# Editing a nanobody against a methyltransferase DNA-binding domain

The target is a methylated-DNA-[protein]-cysteine S-methyltransferase DNA binding domain-containing protein, and the sequence here may be just one domain of it. The binder is a 126-residue nanobody, numbered sequentially along its chain. Every structure and binding outcome below is a computed prediction, and none has been measured in an assay.

Target sequence: MTFAEKVYQVVKSIPQGEIMTYRAVAKLAHSPRAFRAVGNVLNKNRDPQIPCHRVIRSDGRLGGYNGGVDKKRFLLKQEGVKI

Starting nanobody: QVQLQESGGGLVQAGGSLRLSCAASGNTSNVVIYGWYRQAPGKERELVASITHVGLTNYADSVKGRFTISRDNAKNTVYLQMNSLKPEDTAVYYCAAEDRGGGDYSYFEGHWKEYWGQGTQVTVSS

Predicted starting complex, target first:
């Protein structure tokens, strides 16, 4: 499997109302140092079945999102995530 | 809250095979990684193989092609199939689990909890 495919598999596993960090996703994709590359993979994603909005920074800040940070915050609040 | 019990260790001749089992109990719903580690006398504990909750596997270079990690979700059991065993594989083998837990920010990897089994001895004679 490619790195991108592993990242999508991990992110797809994040339930509604839950989050992971880019570092956690990188660790679960067996490339624990590659957390910036996780961000690049998710920024290229166009599949709405992959919940990229559920991945945030380890410091608790939201990070980037294809629809912008305001959209990401809205989706997370709809799902009951405290941000 | 996760308990791990290894079994299947023992004495085996070089070139032989052994299958280790790790039975997980308690609340395992938030476990994201299971791993097998080993520690030989006088050496540091090292990762042998791991499997994530989505089925992604990783192996130490020294065991690739000889060992296979697998998981039976119905039995909450993780296996390590060890083939073509060498005397250098002699060690205490530990099962470990990383549990993300519940609650706010529990999914941050810095807050994940590790649980360990008691270990099972594998001895490979020449």
């Amino acid at each position: 499997m490619t790195f991108a495919e592993k990242v999508y598999q991990v992110v797809k596993s994040i339930p509604q109302g839950e989050i992971m960090t880019y570092r956690a996703v990188a660790k679960l994709a067996h490339s624990p140092r590659a957390f910036r590359a996780v961000g690049n993979v998710l920024n290229k994603n166009r599949d709405p079945q992959i919940p990229c909005h559920r991945v945030i920074r380890s410091d608790g800040r939201l990070g980037g999102y294809n629809g912008g940070v305001d959209k990401k915050r809205f989706l997370l609040k709809q799902e009951g995530v405290k941000i | 809250q996760v308990q791990l019990q290894e079994s299947g260790g023992g004495l085996v001749q070089a070139g032989g095979s052994l299958r280790l089992s790790c039975a997980a109990s308690g609340n395992t719903s938030n476990v994201v990684i299971y791993g097998w580690y080993r520690q030989a006398p006088g050496k540091e504990r090292e990762l042998v193989a791991s499997i994530t909750h989505v089925g992604l596997t990783n192996y130490a270079d020294s065991v690739k092609g000889r060992f296979t990690i697998s998981r039976d979700n119905a039995k909450n059991t993780v296996y390590l199939q060890m083939n073509s065993l060498k005397p250098e594989d002699t060690a205490v083998y530990y099962c470990a689990a990383e549990d993300r837990g519940g609650g706010d920010y529990s999914y941050f990897e810095g807050h994940w909890k590790e649980y360990w089994g008691q270990g099972t001895q594998v001895t490979v004679s020449s």

The target's site includes a helical stretch carrying K6, Q9, V10 and S13, and another carrying R23, A24, K27 and L28. Loops supply M1, H30, the run from P15 to T21, I56, S58 and K82.

In the starting design, the binder's V32, I33, T52 and W112 gather around target L28. CDR2 also reaches toward the target's N-terminus, while CDR3 lies along target I19 and T21 and forms salt bridges with E18, K27 and K82. Each mutant is built from the current lead, the best design so far, and compared with it. Edits always name binder residues.

## Y107→D

All told, the Y107→D mutant is predicted to bind much more weakly. In the current lead, this CDR3 tyrosine rests against target I19, whereas the mutant cannot be placed on the target with confidence. Aspartate removes the ring and puts a negative charge near a hydrophobic side chain and the acidic target E18, either of which could be costly. Y107 stays.

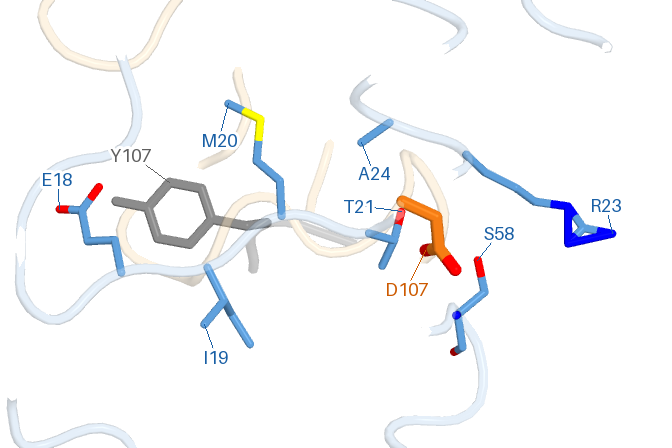
Y107→D laid onto the earlier pose near target E18, I19 and M20, with the old side chain gray, the new one orange and target residues blue. Here and below, any dashes link polar atoms that lie close in one sampled model; the text follows the consensus of the predictions, so the two can differ.

## H53→E

With H53→E, predicted binding comes out weaker than for the current lead. H53, in CDR2, hydrogen-bonds to target S13, and the mutant has no reliable pose. Glutamate can accept a hydrogen bond too, so the loss may reflect its charge or the missing ring. The edit is dropped.

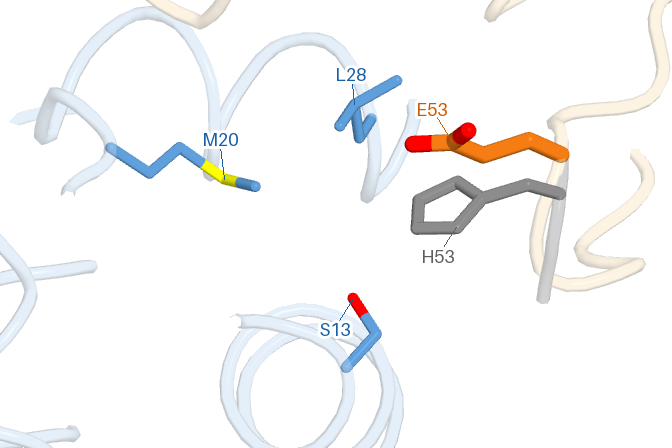
H53→E with target S13, M20 and L28.

## L56→K + E98→T

The L56→K + E98→T mutant is predicted to lower affinity sharply. L56, in CDR2, lies against target M1, K6 and Q9, and its backbone hydrogen-bonds to H30. E98, in CDR3, forms a salt bridge with target K27. No trustworthy pose emerges for the mutant. Lysine could repel K6, and threonine gives up the salt bridge, but the two effects cannot be separated. Neither edit is kept.

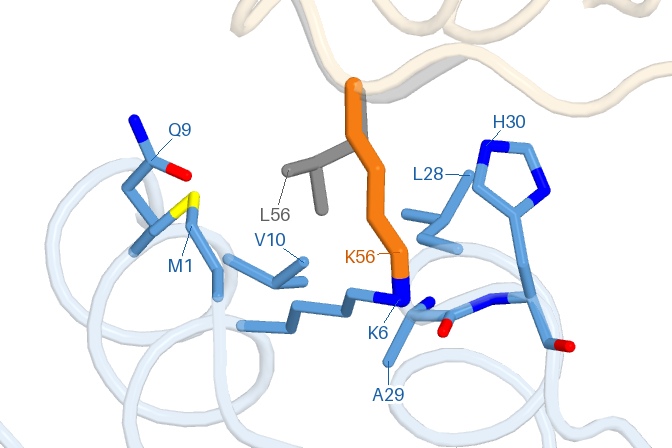
L56→K laid onto the earlier pose near target M1, K6, Q9 and H30.

## T52→Y + L56→G

Should T52→Y + L56→G be adopted, the target is expected to be held about equally tightly. T52, in CDR2, touches target L28. The larger tyrosine keeps that contact, hydrogen-bonds to the L28 backbone and reaches V10, along with M1, K6 and Q9, which L56 used to cover. G56 makes a backbone hydrogen bond to Q9.

The pose shifts. Binder I33, L47 and S50 gain contacts with target H30 while N58 loses its own, and the hydrogen bonds from H53 to target S13 and from E109 to target T21 disappear. Tyrosine seems to fill the space leucine vacates, with gains and losses cancelling. The current lead is unchanged.

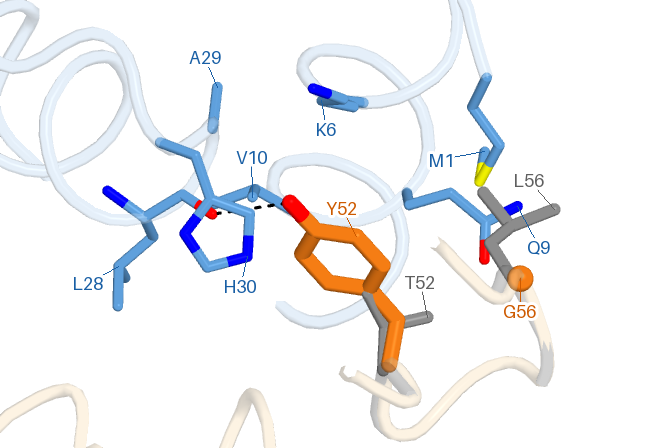
T52→Y + L56→G near target M1, K6, Q9, V10 and L28, with the old binder laid onto the new pose.

## T52→V

The T52→V mutant looks, in the prediction, like a better binder than the current lead. Both residues sit against target L28. Valine has nearly the shape of threonine, with a methyl in place of the hydroxyl, so the likely gain is a better hydrophobic match without added bulk. This mutant becomes the current lead.

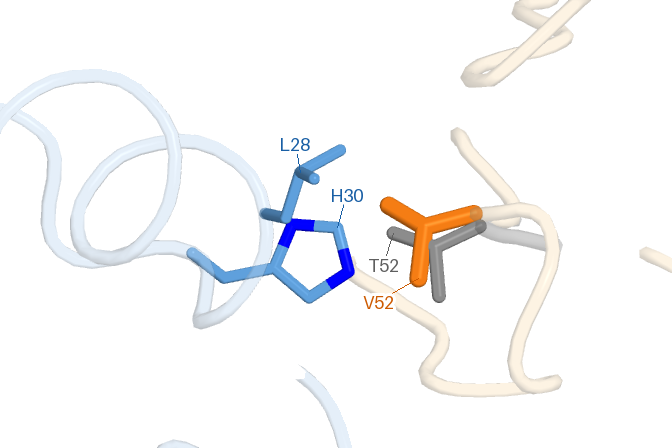
T52→V beside target L28 and H30.

## E98→R

All told, the E98→R mutant is computed to bind far more weakly. The salt bridge partner of target K27 becomes a long, positively charged residue, and the complex can no longer be modelled confidently. Repulsion between like charges is the natural inference. E98 is retained.

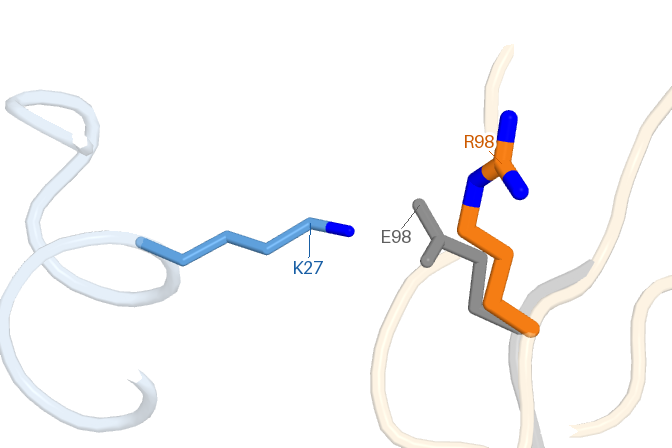
E98→R laid onto the earlier pose beside target K27.

## V52→T + G110→S

With V52→T + G110→S, modelled binding comes out weaker. The restored threonine touches target L28 and H30. Position 110, in CDR3, has no stable target contact as glycine or serine, though neighbouring E109 loses a hydrogen bond it makes to target S58 in the current lead. The drop fits the earlier preference for valine at 52, but serine's share is unknown. The pair is set aside.

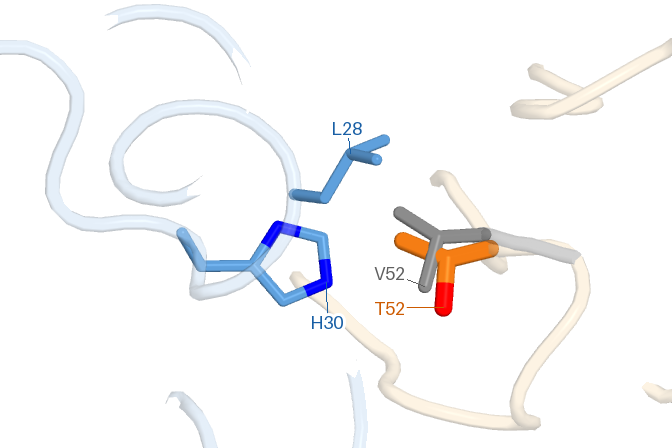
V52→T beside target L28 and H30.

## D104→P + G110→S

The D104→P + G110→S mutant is predicted to enhance affinity. D104, in CDR3, forms a salt bridge with target K82 in the starting design but only grazes I19 in the current lead. Proline brushes target E18 and I19, S110 again makes no lasting contact, and E109 again loses its bond to S58.

These contacts do not explain the gain. Both edits restrict backbone freedom and might steady CDR3, but neither is tested alone. Both pass into the current lead.

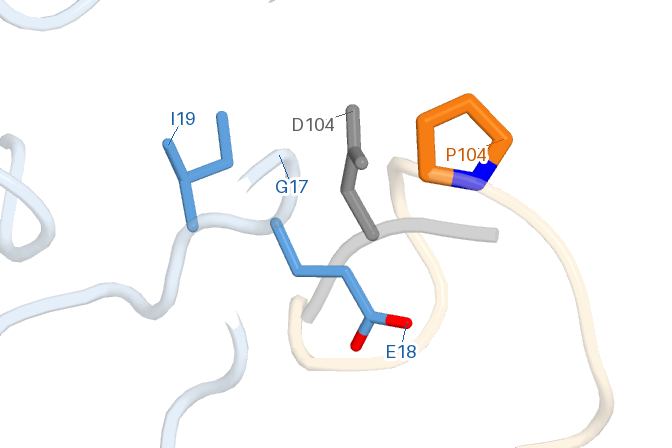
D104→P near target G17, E18 and I19.

## S50→A

Should S50→A be adopted, the target is predicted to be held much more weakly. S50, in CDR2, only skims target H30, yet removing its hydroxyl leaves the binder without a dependable pose. So light a contact does not account for the loss; perhaps the hydroxyl supports the binder's own structure. S50 stays.

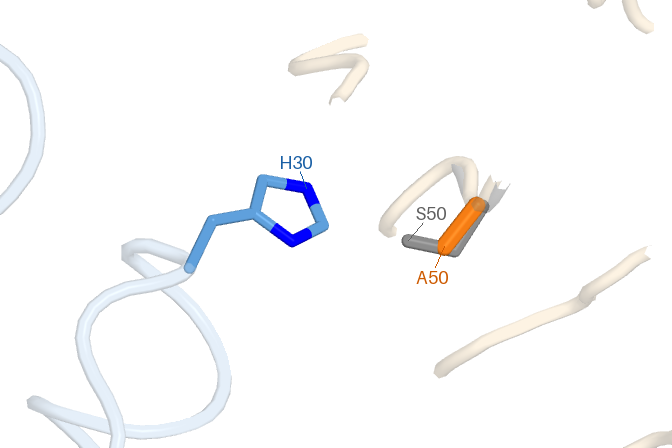
S50→A laid onto the earlier pose beside target H30.

## Y107→W

The Y107→W mutant looks like a better binder in the model. In the current lead, tyrosine touches target I19 and M20. Tryptophan keeps these, extends to P15, E18 and L28, and hydrogen-bonds to E18. Binder H53 also gains contact with L28. The broader ring probably covers more of this largely nonpolar patch, and its NH offers a donor suited to glutamate. W107 joins the current lead.

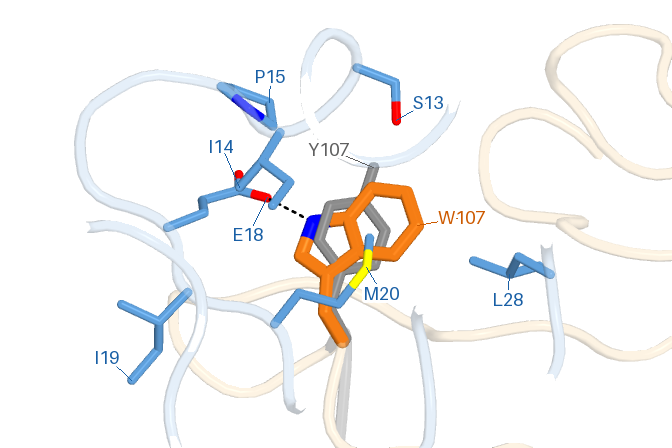
Y107→W among target P15, E18, I19, M20 and L28.

## Y105→M + W107→Y

All told, the Y105→M + W107→Y mutant is expected to bind more weakly. Y105, in CDR3, leans on target I19 and hydrogen-bonds to the K82 backbone, while methionine finds no consistent partner. Tyrosine at 107 keeps I19 and makes a backbone-to-backbone hydrogen bond with T21, but gives up the wider patch.

Binder R100 gains contacts with target I19 and M20, and E109 with K27. Meanwhile, H53 loses target L28, and F108 loses I19 and I56. Undoing the tryptophan could explain the drop, so the cost of methionine remains uncertain. Neither edit is carried forward.

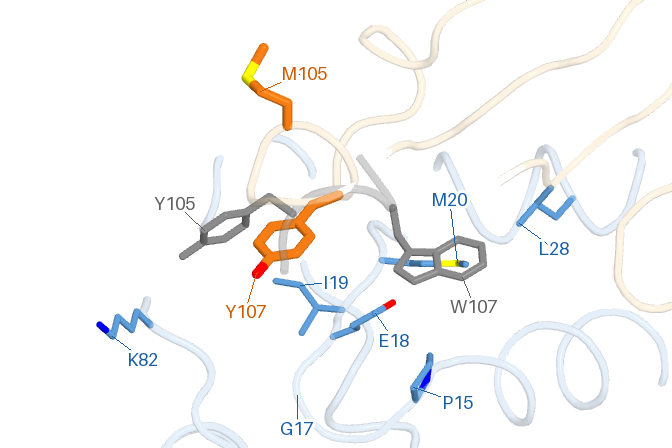
Y105→M + W107→Y near target P15, E18, I19, M20, L28 and K82.

## R100→H

With R100→H, predicted binding comes out weaker. R100, in CDR3, forms a salt bridge with target E18, whereas histidine makes no persistent contact. Being shorter and mostly neutral, it probably lacks both the reach and the charge. The current lead keeps R100.

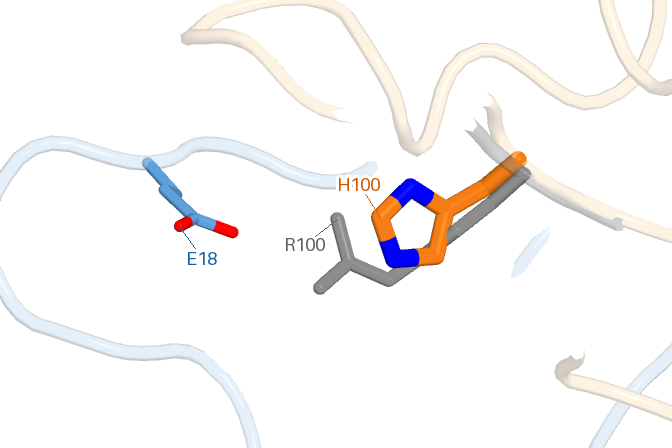
R100→H beside target E18.

## L56→F + W107→Q

The L56→F + W107→Q mutant is predicted to lower affinity. Phenylalanine still meets target M1, K6 and Q9, but the backbone hydrogen bond to H30 is gone. Glutamine touches target I19, M20 and T21, with backbone hydrogen bonding to T21, and abandons P15, E18 and L28.

Elsewhere, binder V52 gains target H30 and R100 gains I19 and M20. I33 loses target K27, H53 loses L28, and V54 loses its backbone bond to Q9. The missing tryptophan ring is a plausible cause, although either edit could contribute. Both are dropped.

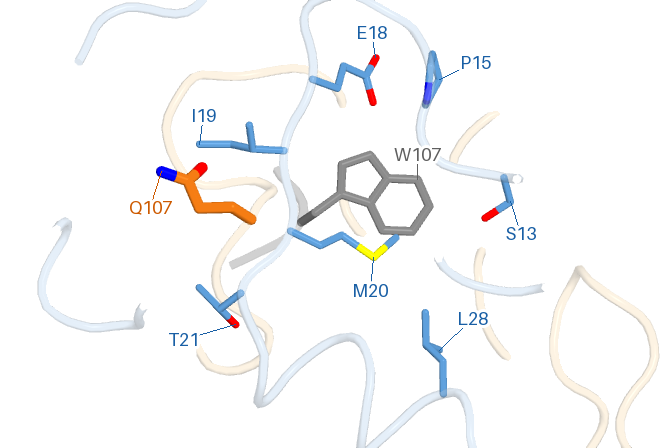
W107→Q among target P15, E18, I19, M20, T21 and L28.

## E98→Q

Should E98→Q be adopted, the target is expected to be held about as tightly as before. The salt bridge with target K27 becomes a hydrogen bond. Alongside the arginine result, this suggests that a polar partner of the right length suffices, even without a negative charge. With no gain, the current lead keeps E98.

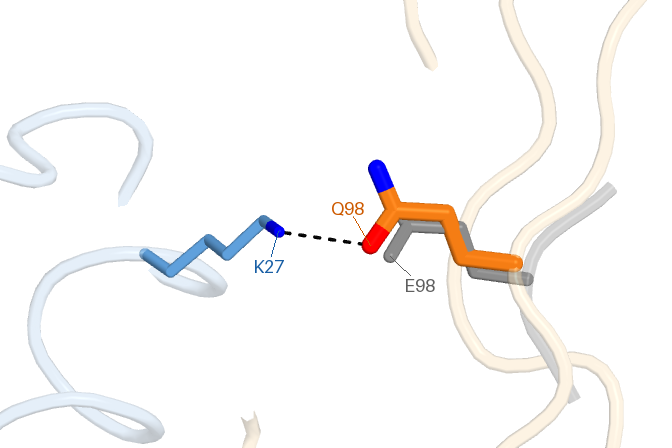
E98→Q beside target K27.

## V52→L + H53→L

The V52→L + H53→L mutant looks like a far worse binder in the prediction. Both original residues touch target L28, and H53 also hydrogen-bonds to S13. The mutant yields no convincing pose. Leucine at 53 cannot make that bond, and leucine at 52 may crowd the interface while L56 is present, but the blame cannot be divided. The pair is discarded.

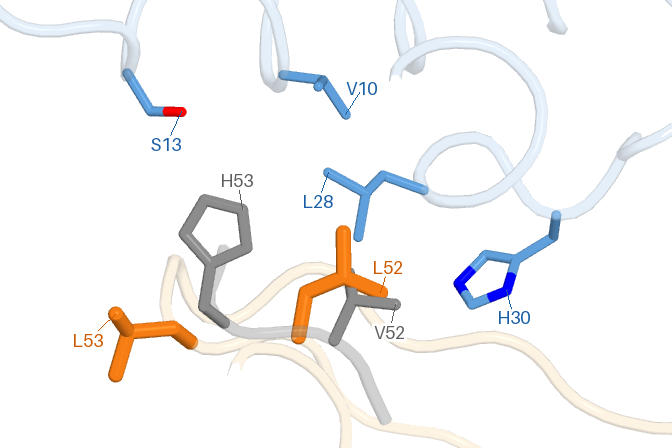
V52→L + H53→L near target V10, S13, L28 and H30.

## T57→L

All told, the T57→L mutant is predicted to bind more weakly. This CDR2 position makes only glancing contact with target H30 before and after, so the contacts offer no explanation. Threonine's branched shape may suit the local backbone better. T57 stays.

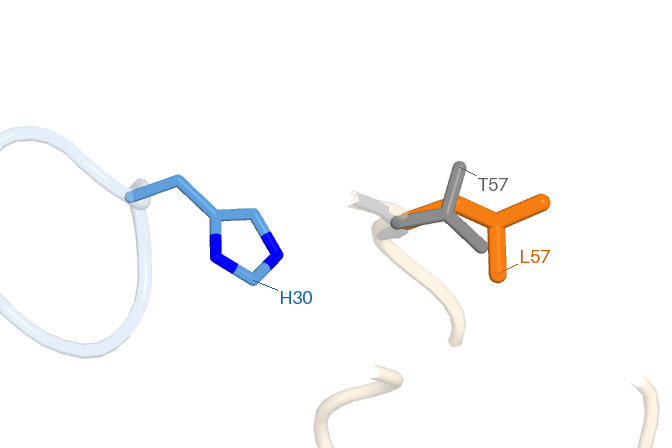
T57→L near target H30.

## L56→Q

With L56→Q, computed binding comes out much weaker. Glutamine keeps the contacts with target K6 and Q9 and the backbone bond to H30. It even adds hydrogen bonds to Q9 and the K6 backbone, but it loses M1. Those bonds apparently do not repay the loss of nonpolar cover, since polar groups must shed water to form them. L56 is retained.

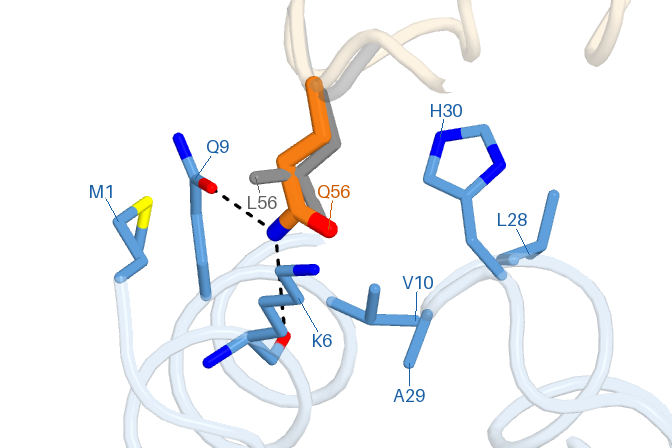
L56→Q near target M1, K6, Q9 and H30.

## The best design

The best design carries T52→V + D104→P + Y107→W + G110→S. It is predicted to bind far better than the starting nanobody, and its interface is modelled with confidence.

Final nanobody: QVQLQESGGGLVQAGGSLRLSCAASGNTSNVVIYGWYRQAPGKERELVASIVHVGLTNYADSVKGRFTISRDNAKNTVYLQMNSLKPEDTAVYYCAAEDRGGGPYSWFESHWKEYWGQGTQVTVSS

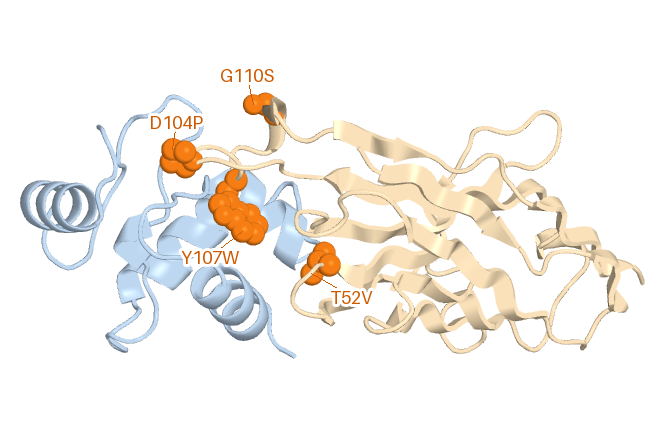
The whole final complex, with the target pale blue, the binder pale orange and side chains that differ from the start as orange spheres.

## What this target wants from a binder

The predictions favor nonpolar cover around target L28, supplied by binder V32, I33, V52 and W112. Valine beats threonine at 52, and a bulky residue there is tolerated only in the mutant that also has glycine at 56. The target patch spanning P15, E18, I19 and M20 favors tryptophan at 107, with binder Y105 and F108 also resting on I19. Target M1, K6 and Q9 favor a hydrophobic partner, best supplied among these mutants by L56.

The favored polar partners are histidine at 53 for target S13, arginine at 100 for target E18, and glutamate or glutamine at 98 for target K27. P104 and S110 are favored as a pair, and S50 and T57 are worth keeping despite their faint contacts.

The predictions disfavor positive charge facing K27, acidic residues at 53 or 107, and trading the nonpolar contact at 56 for extra hydrogen bonds.